# Shaping a minibinder against a GntR-type helix-turn-helix protein

The target is an HTH gntR-type domain-containing protein, named for a helix-turn-helix fold common in bacterial transcription regulators. The site is a short loop and the helices around it, where nonpolar side chains and exposed backbone lie between positively charged residues.

Target sequence: MVIQMVTWNDTQPIFIQIRQRIIDLILSGGVDGENPLPSVRQISAELAVNPLTVSKSYQSLVELGVVEKRRGLGMFLSKDARIILLKHERNKFLNEDWPRIHSQIKSLDLDLKDLLQGSLKNAPTKNGPSKKTSKNGKTSK

The binder is a 73-residue helical miniprotein that starts as: SPGETDEERQERLKGILRRFIRVLKRKLRQETDPFKRRRIIDGIEDATDLLKQGPEDEDLVETAIDFADALEQ

Computed backbone of the complex, before any changes:
């Protein structure tokens, strides 16, 4: 058996996490519409996950209209798959994920402007003169 | 198959799934790694759901049993 070093989130069903991996592959441009997507058997072997779980993940994408089963040939991207998927994922992020994240930012008393600048200020509360020896921002990253 | 009705095929696939679930339950009793235990539990749940829906895809069911057999190796 091939063992993949995969980290799973315990708070979500595995089939949702597999579906997200397939979505990320599609949106990153890692597949083209002319060749089949990885098979249930291939993904099951690569991720060391029950093929019934992988099949469930694909079926959810078929129901969304992003993936088509072609008898005898495998799984393929639907005609407008990337457009459909991108619209769906953007709406989910804006309507579900972002409000929850924004609420957490407020609850944790974080500064949204600092987060958008790509860093949390090292709030080193070191009130001594800034001339103390430090290893060139080593503690800041 | 030519000699097998749709109903007979579904009952055969259900039998295979029940065996698959029994194999996974045995593996679960022996497994101590929490991450591997979670994956086995998810597999049992997914197979149970398929059993309730009525399995139709013979290749998928055979792939699942091959996966379970490989786990025992």
């Amino acid at each position: 058996m091939v063992i993949q070093m995969v980290t799973w989130n315990d708070t979500q069903p595995i089939f949702i996490q597999i579906r997200q991996r397939i979505i990320d592959l599609i949106l990153s441009g890692g597949v083209d519409g002319e060749n089949p997507l990885p098979s249930v058997r291939q993904i099951s072997a690569e991720l060391a996950v029950n093929p019934l779980t992988v099949s469930k993940s694909y079926q959810s994408l078929v129901e969304l209209g992003v993936v088509e089963k072609r008898r005898g040939l495998g799984m393929f991207l639907s005609k407008d798959a990337r457009i459909i998927l991108l619209k769906h994922e953007r709406n989910k992020f804006l309507n579900e994920d972002w409000p929850r994240i924004h609420s957490q930012i407020k609850s944790l008393d974080l500064d949204l402007k600092d987060l958008l600048q790509g860093s949390l200020k090292n709030a080193p509360t070191k009130n001594g003169p800034s001339k103390k020896t430090s290893k060139n921002g080593k503690t800041s990253k | 198959s030519p000699g097998e009705t749709d109903e007979e095929r579904q009952e055969r696939l259900k039998g295979i799934l029940r065996r698959f679930i029994r194999v996974l339950k045995r593996k679960l009793r022996q497994e101590t790694d929490p991450f591997k235990r979670r994956r086995i539990i998810d597999g049992i749940e997914d197979a149970t759901d398929l059993l309730k829906q009525g399995p139709e895809d013979e290749d998928l069911v055979e792939t699942a049993i091959d996966f379970a057999d490989a786990l025992e190796q």

All structures and effects described here come from computation, and none from experiment. Each mutant is built on the parent sequence, meaning the best design up to that point, and is compared with it.

## 1. T63W + A64F

Both changes sit in binder helix 3. T63 hydrogen bonds to the target's R41 and rests against R41 and P51, while A64 touches the target's L52. The pair is expected to hurt badly.

The mutant has no reliable predicted placement on the target. Two aromatic rings probably crowd a closely fitting surface, though the blame cannot be assigned to either alone.

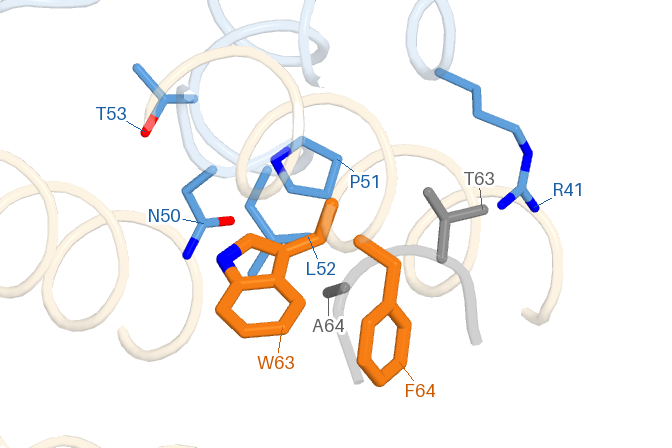
T63W + A64F overlaid on the parent's pose, with old side chains in gray, new ones in orange, and target residues including R41, P51 and L52 in blue. Dashes in these pictures mark polar contacts in a single prediction; the text counts only contacts that most of the models share.

## 2. A64N

Here only the binder's A64, beside target L52, changes, becoming asparagine. This is expected to hurt.

No dependable arrangement of the complex emerges. A likely reason is that the amide takes more room than a methyl group, and a leucine side chain offers it no hydrogen bond in return.

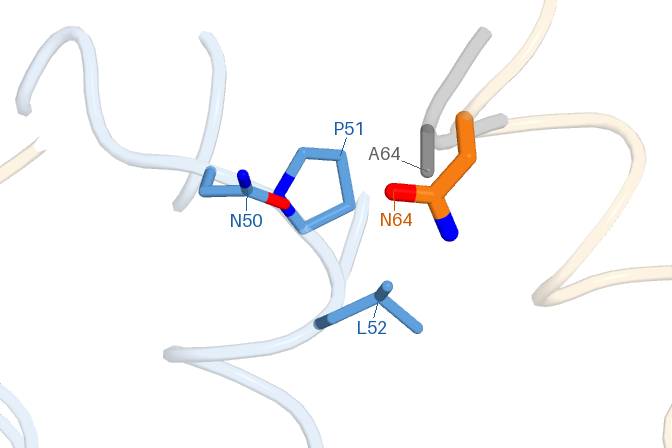
A64N beside target N50, P51 and L52.

## 3. F67L

F67, in binder helix 3, lies across the target's A48, V49, N50 and P51. Replacing it with leucine is expected to hurt.

The binder's position becomes uncertain. Leucine is still hydrophobic, so the result suggests that covering this stretch takes the broad, flat shape of the ring.

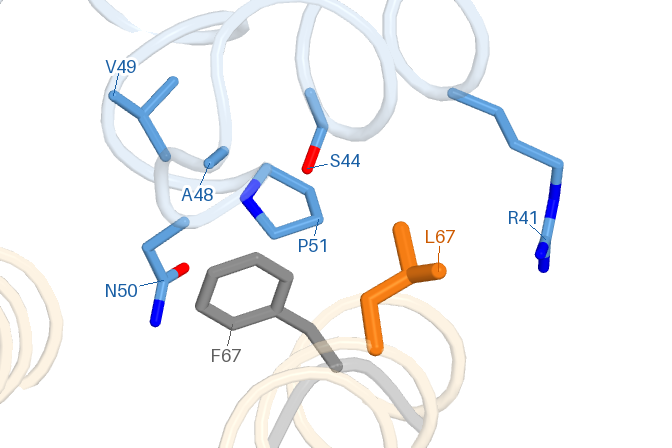
F67L with target R41, S44 and the stretch from A48 to P51.

## 4. G43H

G43, in binder helix 2, only grazes the target's N50 and T53. A histidine here is expected to hurt.

The modelled complex is too uncertain for its contacts to be read. Having no side chain, glycine may let the helix approach the target more closely than an imidazole ring allows.

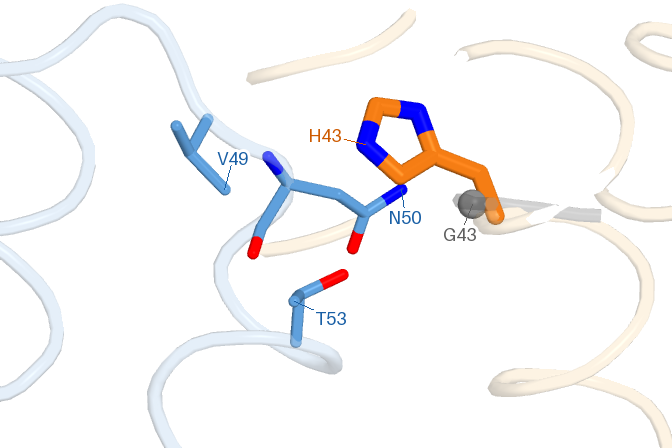
G43H near target V49, N50 and T53.

## 5. R39N + A47V

In binder helix 2, R39 hydrogen bonds to the backbone of target A48, and A47 just brushes target L52. Together, the changes are expected to help, and both enter the parent sequence.

N39 hydrogen bonds to the target backbone at A48 and N50 and leans on V49, while V47 settles against target L52. Nearby, binder F35 gains contact with target W8 and I14, and binder R38 with I14, although binder A64 loses its contact with L52.

Asparagine's short amide can both donate and accept hydrogen bonds, which suits exposed loop backbone, and valine plausibly fills a gap left by alanine. Neither change is tested alone, so the credit belongs to the pair.

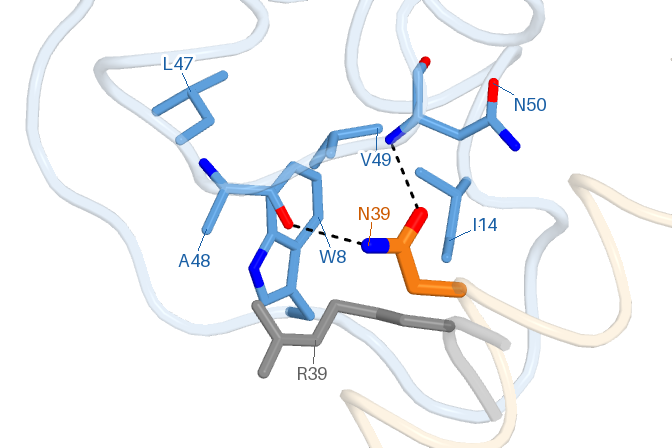
R39N among target W8, I14, A48, V49 and N50.

## 6. V47F

The binder's V47, resting on target L52, grows into phenylalanine. The change is expected to hurt a great deal.

F47 still meets L52, but binder F67 loses touch with target A48. The ring may be too large for the space, shifting the fit of the neighboring helix.

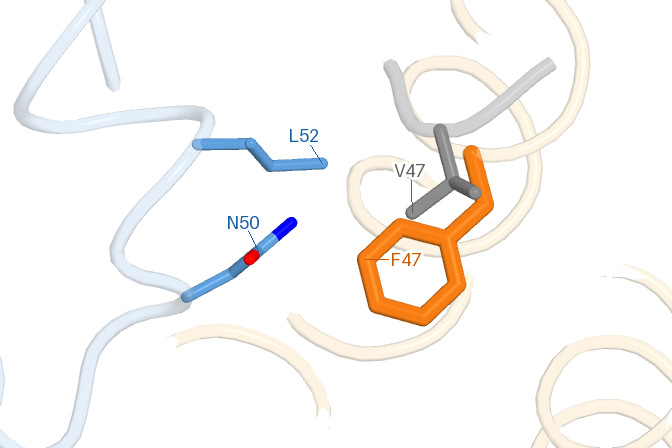
V47F next to target N50 and L52.

## 7. N39Y

Tyrosine replaces the binder's N39, which bonds to the target backbone at A48 and N50 and touches V49. It is expected to hurt severely.

Y39 contacts target A48 and V49 and hydrogen bonds to their backbone, but the bond to N50 is gone. Binder F35 parts from target W8 and I14, and binder R38 from I14, while binder L50 picks up target L52. The longer side chain seems to push this end of helix 2 away.

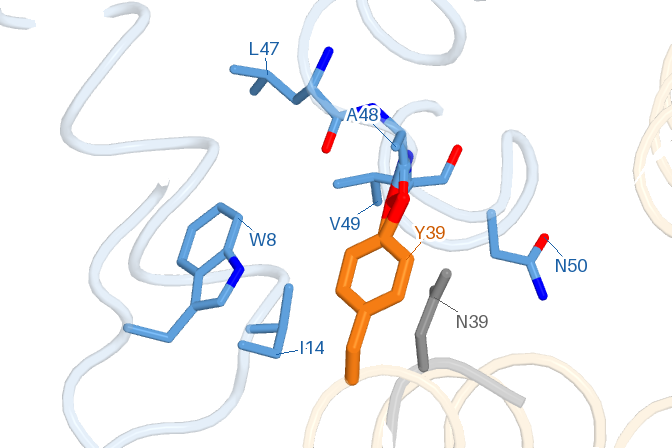
N39Y with target W8, I14 and the stretch from L47 to N50.

## 8. A64L

In the current parent sequence, A64 makes only glancing contact with target P51. Enlarging it to leucine is expected to hurt.

L64 does reach the target's P51 and L52. However, binder D46 loses its hydrogen bond to target T53, and binder F67 loses contact with target A48. Every larger residue tried here belongs to a poorer mutant, which suggests that this position needs to stay small.

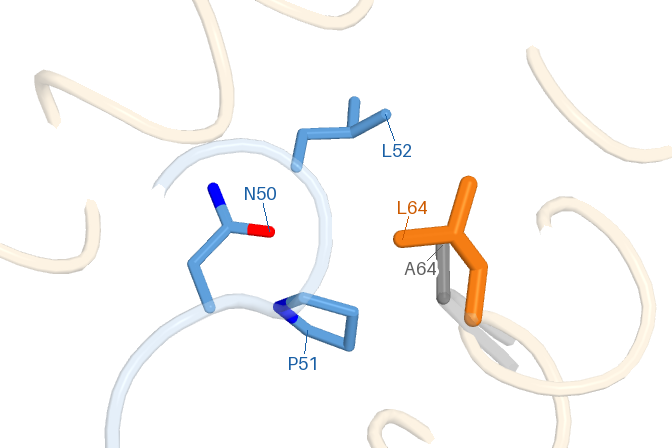
A64L facing target N50, P51 and L52.

## 9. I65G

I65 sits in binder helix 3 and has no lasting contact with the target. Cutting it back to glycine is expected to help, so G65 is carried forward.

G65 does not engage the target either, and the contacts do not explain the gain. Glycine usually destabilizes helices, so this is a poor basis for a general rule.

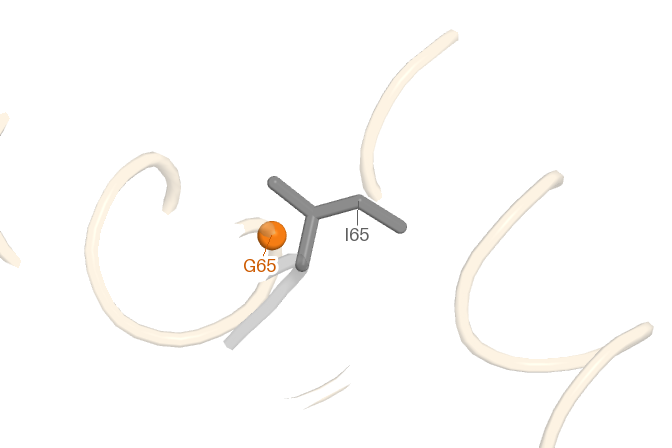
I65G, with no target residue close enough to be drawn.

## 10. N39F

The binder's N39, still bonded to the backbone of target A48 and N50, now becomes phenylalanine. This swap is expected to hurt.

F39 lies against target I14 and V49, but its ring cannot make those hydrogen bonds. Binder R38 loses target I14 and binder D46 loses target L52, while binder F35 gains target D10. As with tyrosine, added nonpolar contact appears to be a poor trade for a compact amide that matches the loop.

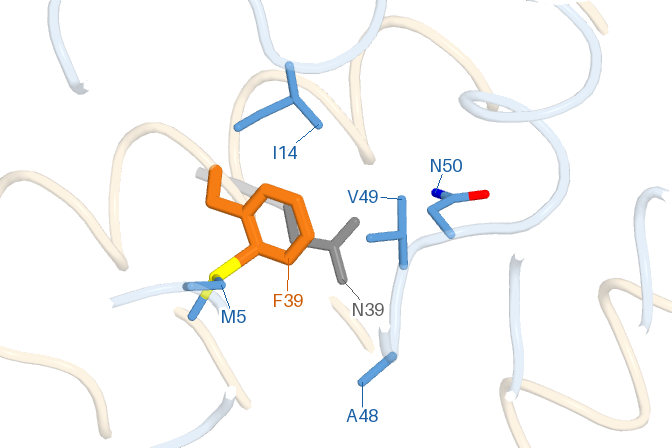
N39F near target M5, I14, A48, V49 and N50.

## 11. D57L

D57, in the binder loop leading into helix 3, forms a salt bridge with target K69. Leucine in its place is expected to hurt considerably.

L57 hardly reaches K69. The simplest reading is that the charge pair matters, and a hydrophobic side chain in a loop may also be left exposed to water.

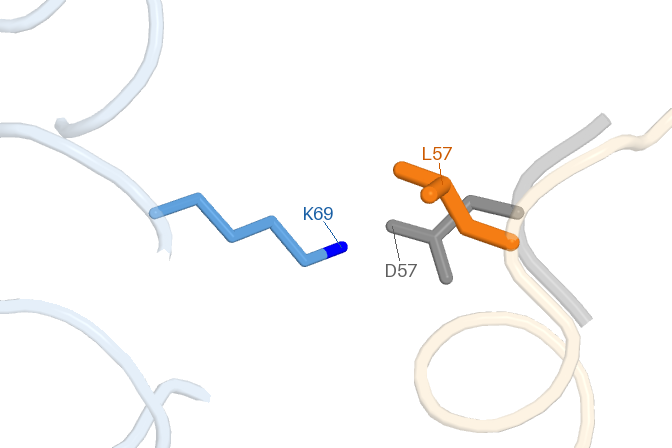
D57L beside target K69.

## 12. T63F + D66W

Both of these helix 3 residues engage the target's R41: T63 through a hydrogen bond and D66 through a salt bridge. T63 also touches target P51. Making both aromatic is expected to hurt greatly.

The prediction gives no trustworthy docking arrangement. The changes remove the oxygen atoms that pair with the arginine and add much bulk, and either effect could be responsible.

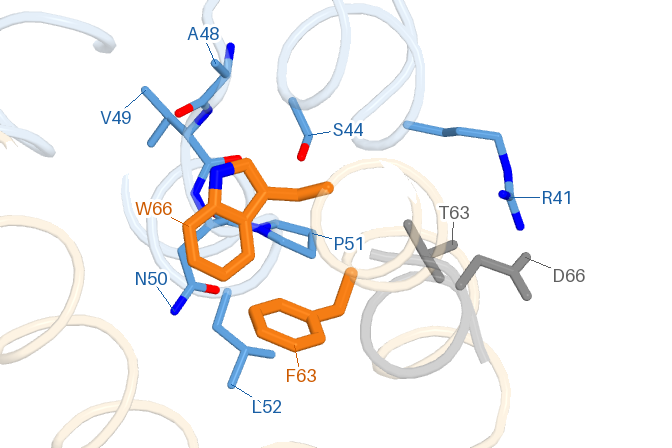
T63F + D66W overlaid on the parent's pose, near target R41, S44 and P51.

## 13. L60M + D66I

L60, early in binder helix 3, nestles against target P51, L52 and S55, while D66 pairs with target R41. This combination is expected to hurt substantially.

M60 keeps the leucine's contacts and adds target V40, whereas I66 merely skims R41. The lost salt bridge is the more obvious suspect, but the flexible methionine may carry its own cost, and this mutant cannot separate the two.

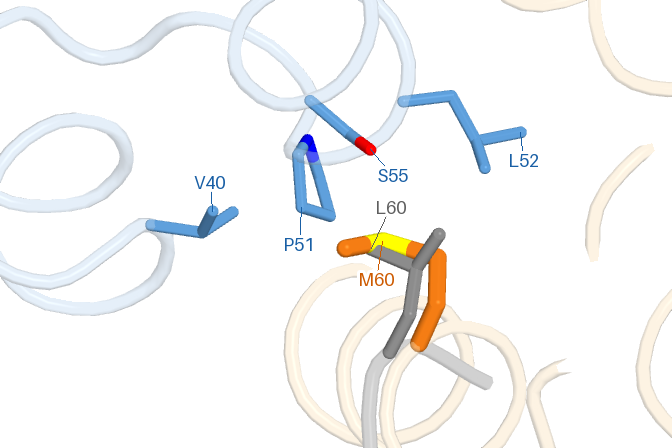
L60M with target V40, P51, L52 and S55.

## 14. L60Y

This time the binder's L60 changes alone, offering tyrosine to target P51, L52 and S55. It is expected to hurt by a wide margin.

The mutant cannot be placed on the target with confidence. A long, rigid ring with a polar tip probably fits poorly where an aliphatic side chain sits comfortably.

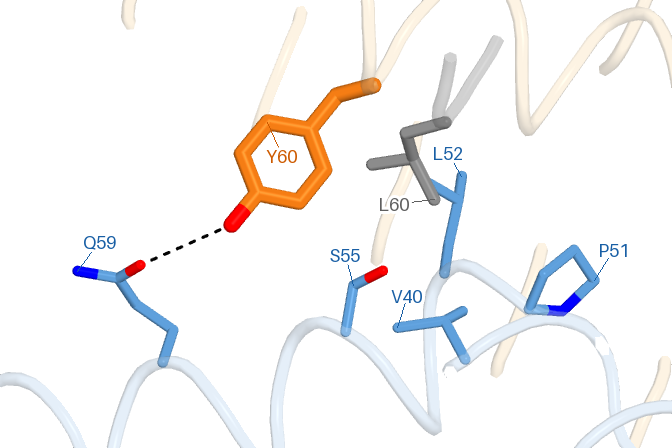
L60Y near target V40, P51, L52, S55 and Q59.

## 15. I40Y

I40, in binder helix 2, makes no consistent contact with the target. Tyrosine here is expected to help, and Y40 joins the parent sequence.

Y40 also stays off the target, but F20 in binder helix 1 now touches target L52, as it does in the starting design. The ring may adjust how the binder's helices sit together, although the contacts do not show how.

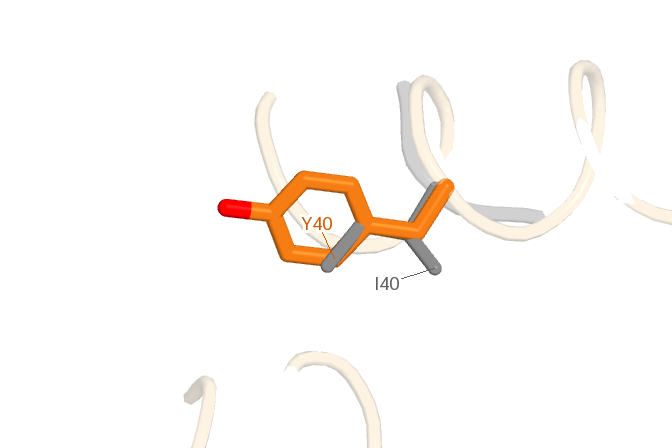
I40Y, with no target residue near enough to appear.

## 16. R38L + D57W

R38 in binder helix 2 rests on target I14, and the binder's D57 pairs with target K69. The two changes together are expected to hurt.

L38 keeps the contact with I14, but W57 finds no steady partner on the target. Losing the salt bridge is a plausible cause, in line with D57L, while the effect of R38L alone is unknown.

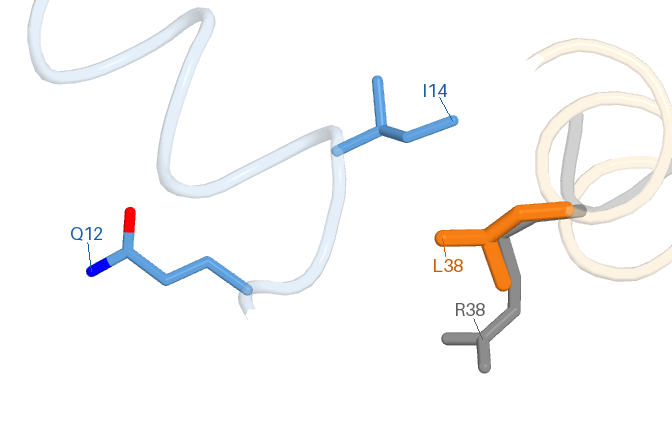
R38L beside target Q12 and I14.

## What the target wants from a binder

The best design is mutant 15, which carries R39N + I40Y + A47V + I65G. Relative to the start, this set is expected to help greatly, and the interface is predicted with confidence.

Final sequence: SPGETDEERQERLKGILRRFIRVLKRKLRQETDPFKRRNYIDGIEDVTDLLKQGPEDEDLVETAGDFADALEQ

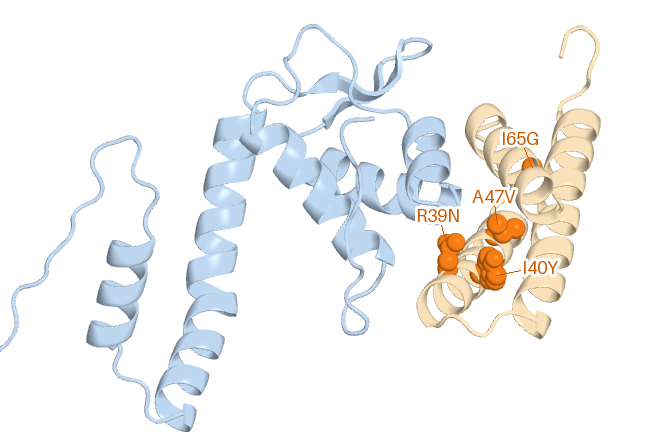
The final complex, with the target in pale blue, the binder in pale orange, and side chains that differ from the start as orange spheres.

The predictions favor a close fit around the target's A48 to L52. On the binder, that means a short amide at 39 to hydrogen bond with the loop, and a phenyl ring at 67 to cover target V49, N50 and P51. Modest aliphatic side chains, V47 and L60, join F20 around target L52. Binder F35 and R38 extend the interface to target I14, with F35 also reaching W8 and V49.

Around this center, the predictions favor acidic partners for the target's positive charges. Binder D57 pairs with target K69, binder D46 with target K56, and binder D66, alongside the hydroxyl of T63, with target R41. Of these, only D57 is tested on its own. Away from the interface, G65 and Y40 are favored for reasons that remain unclear.

The predictions argue against enlarging the binder's G43 or A64, putting aromatic rings at 39, 47 or 60, shrinking F67, or trading the polar partners of target R41 and K69 for hydrophobic residues. At this site, a larger side chain that gains contact locally often costs the modelled interface a contact elsewhere.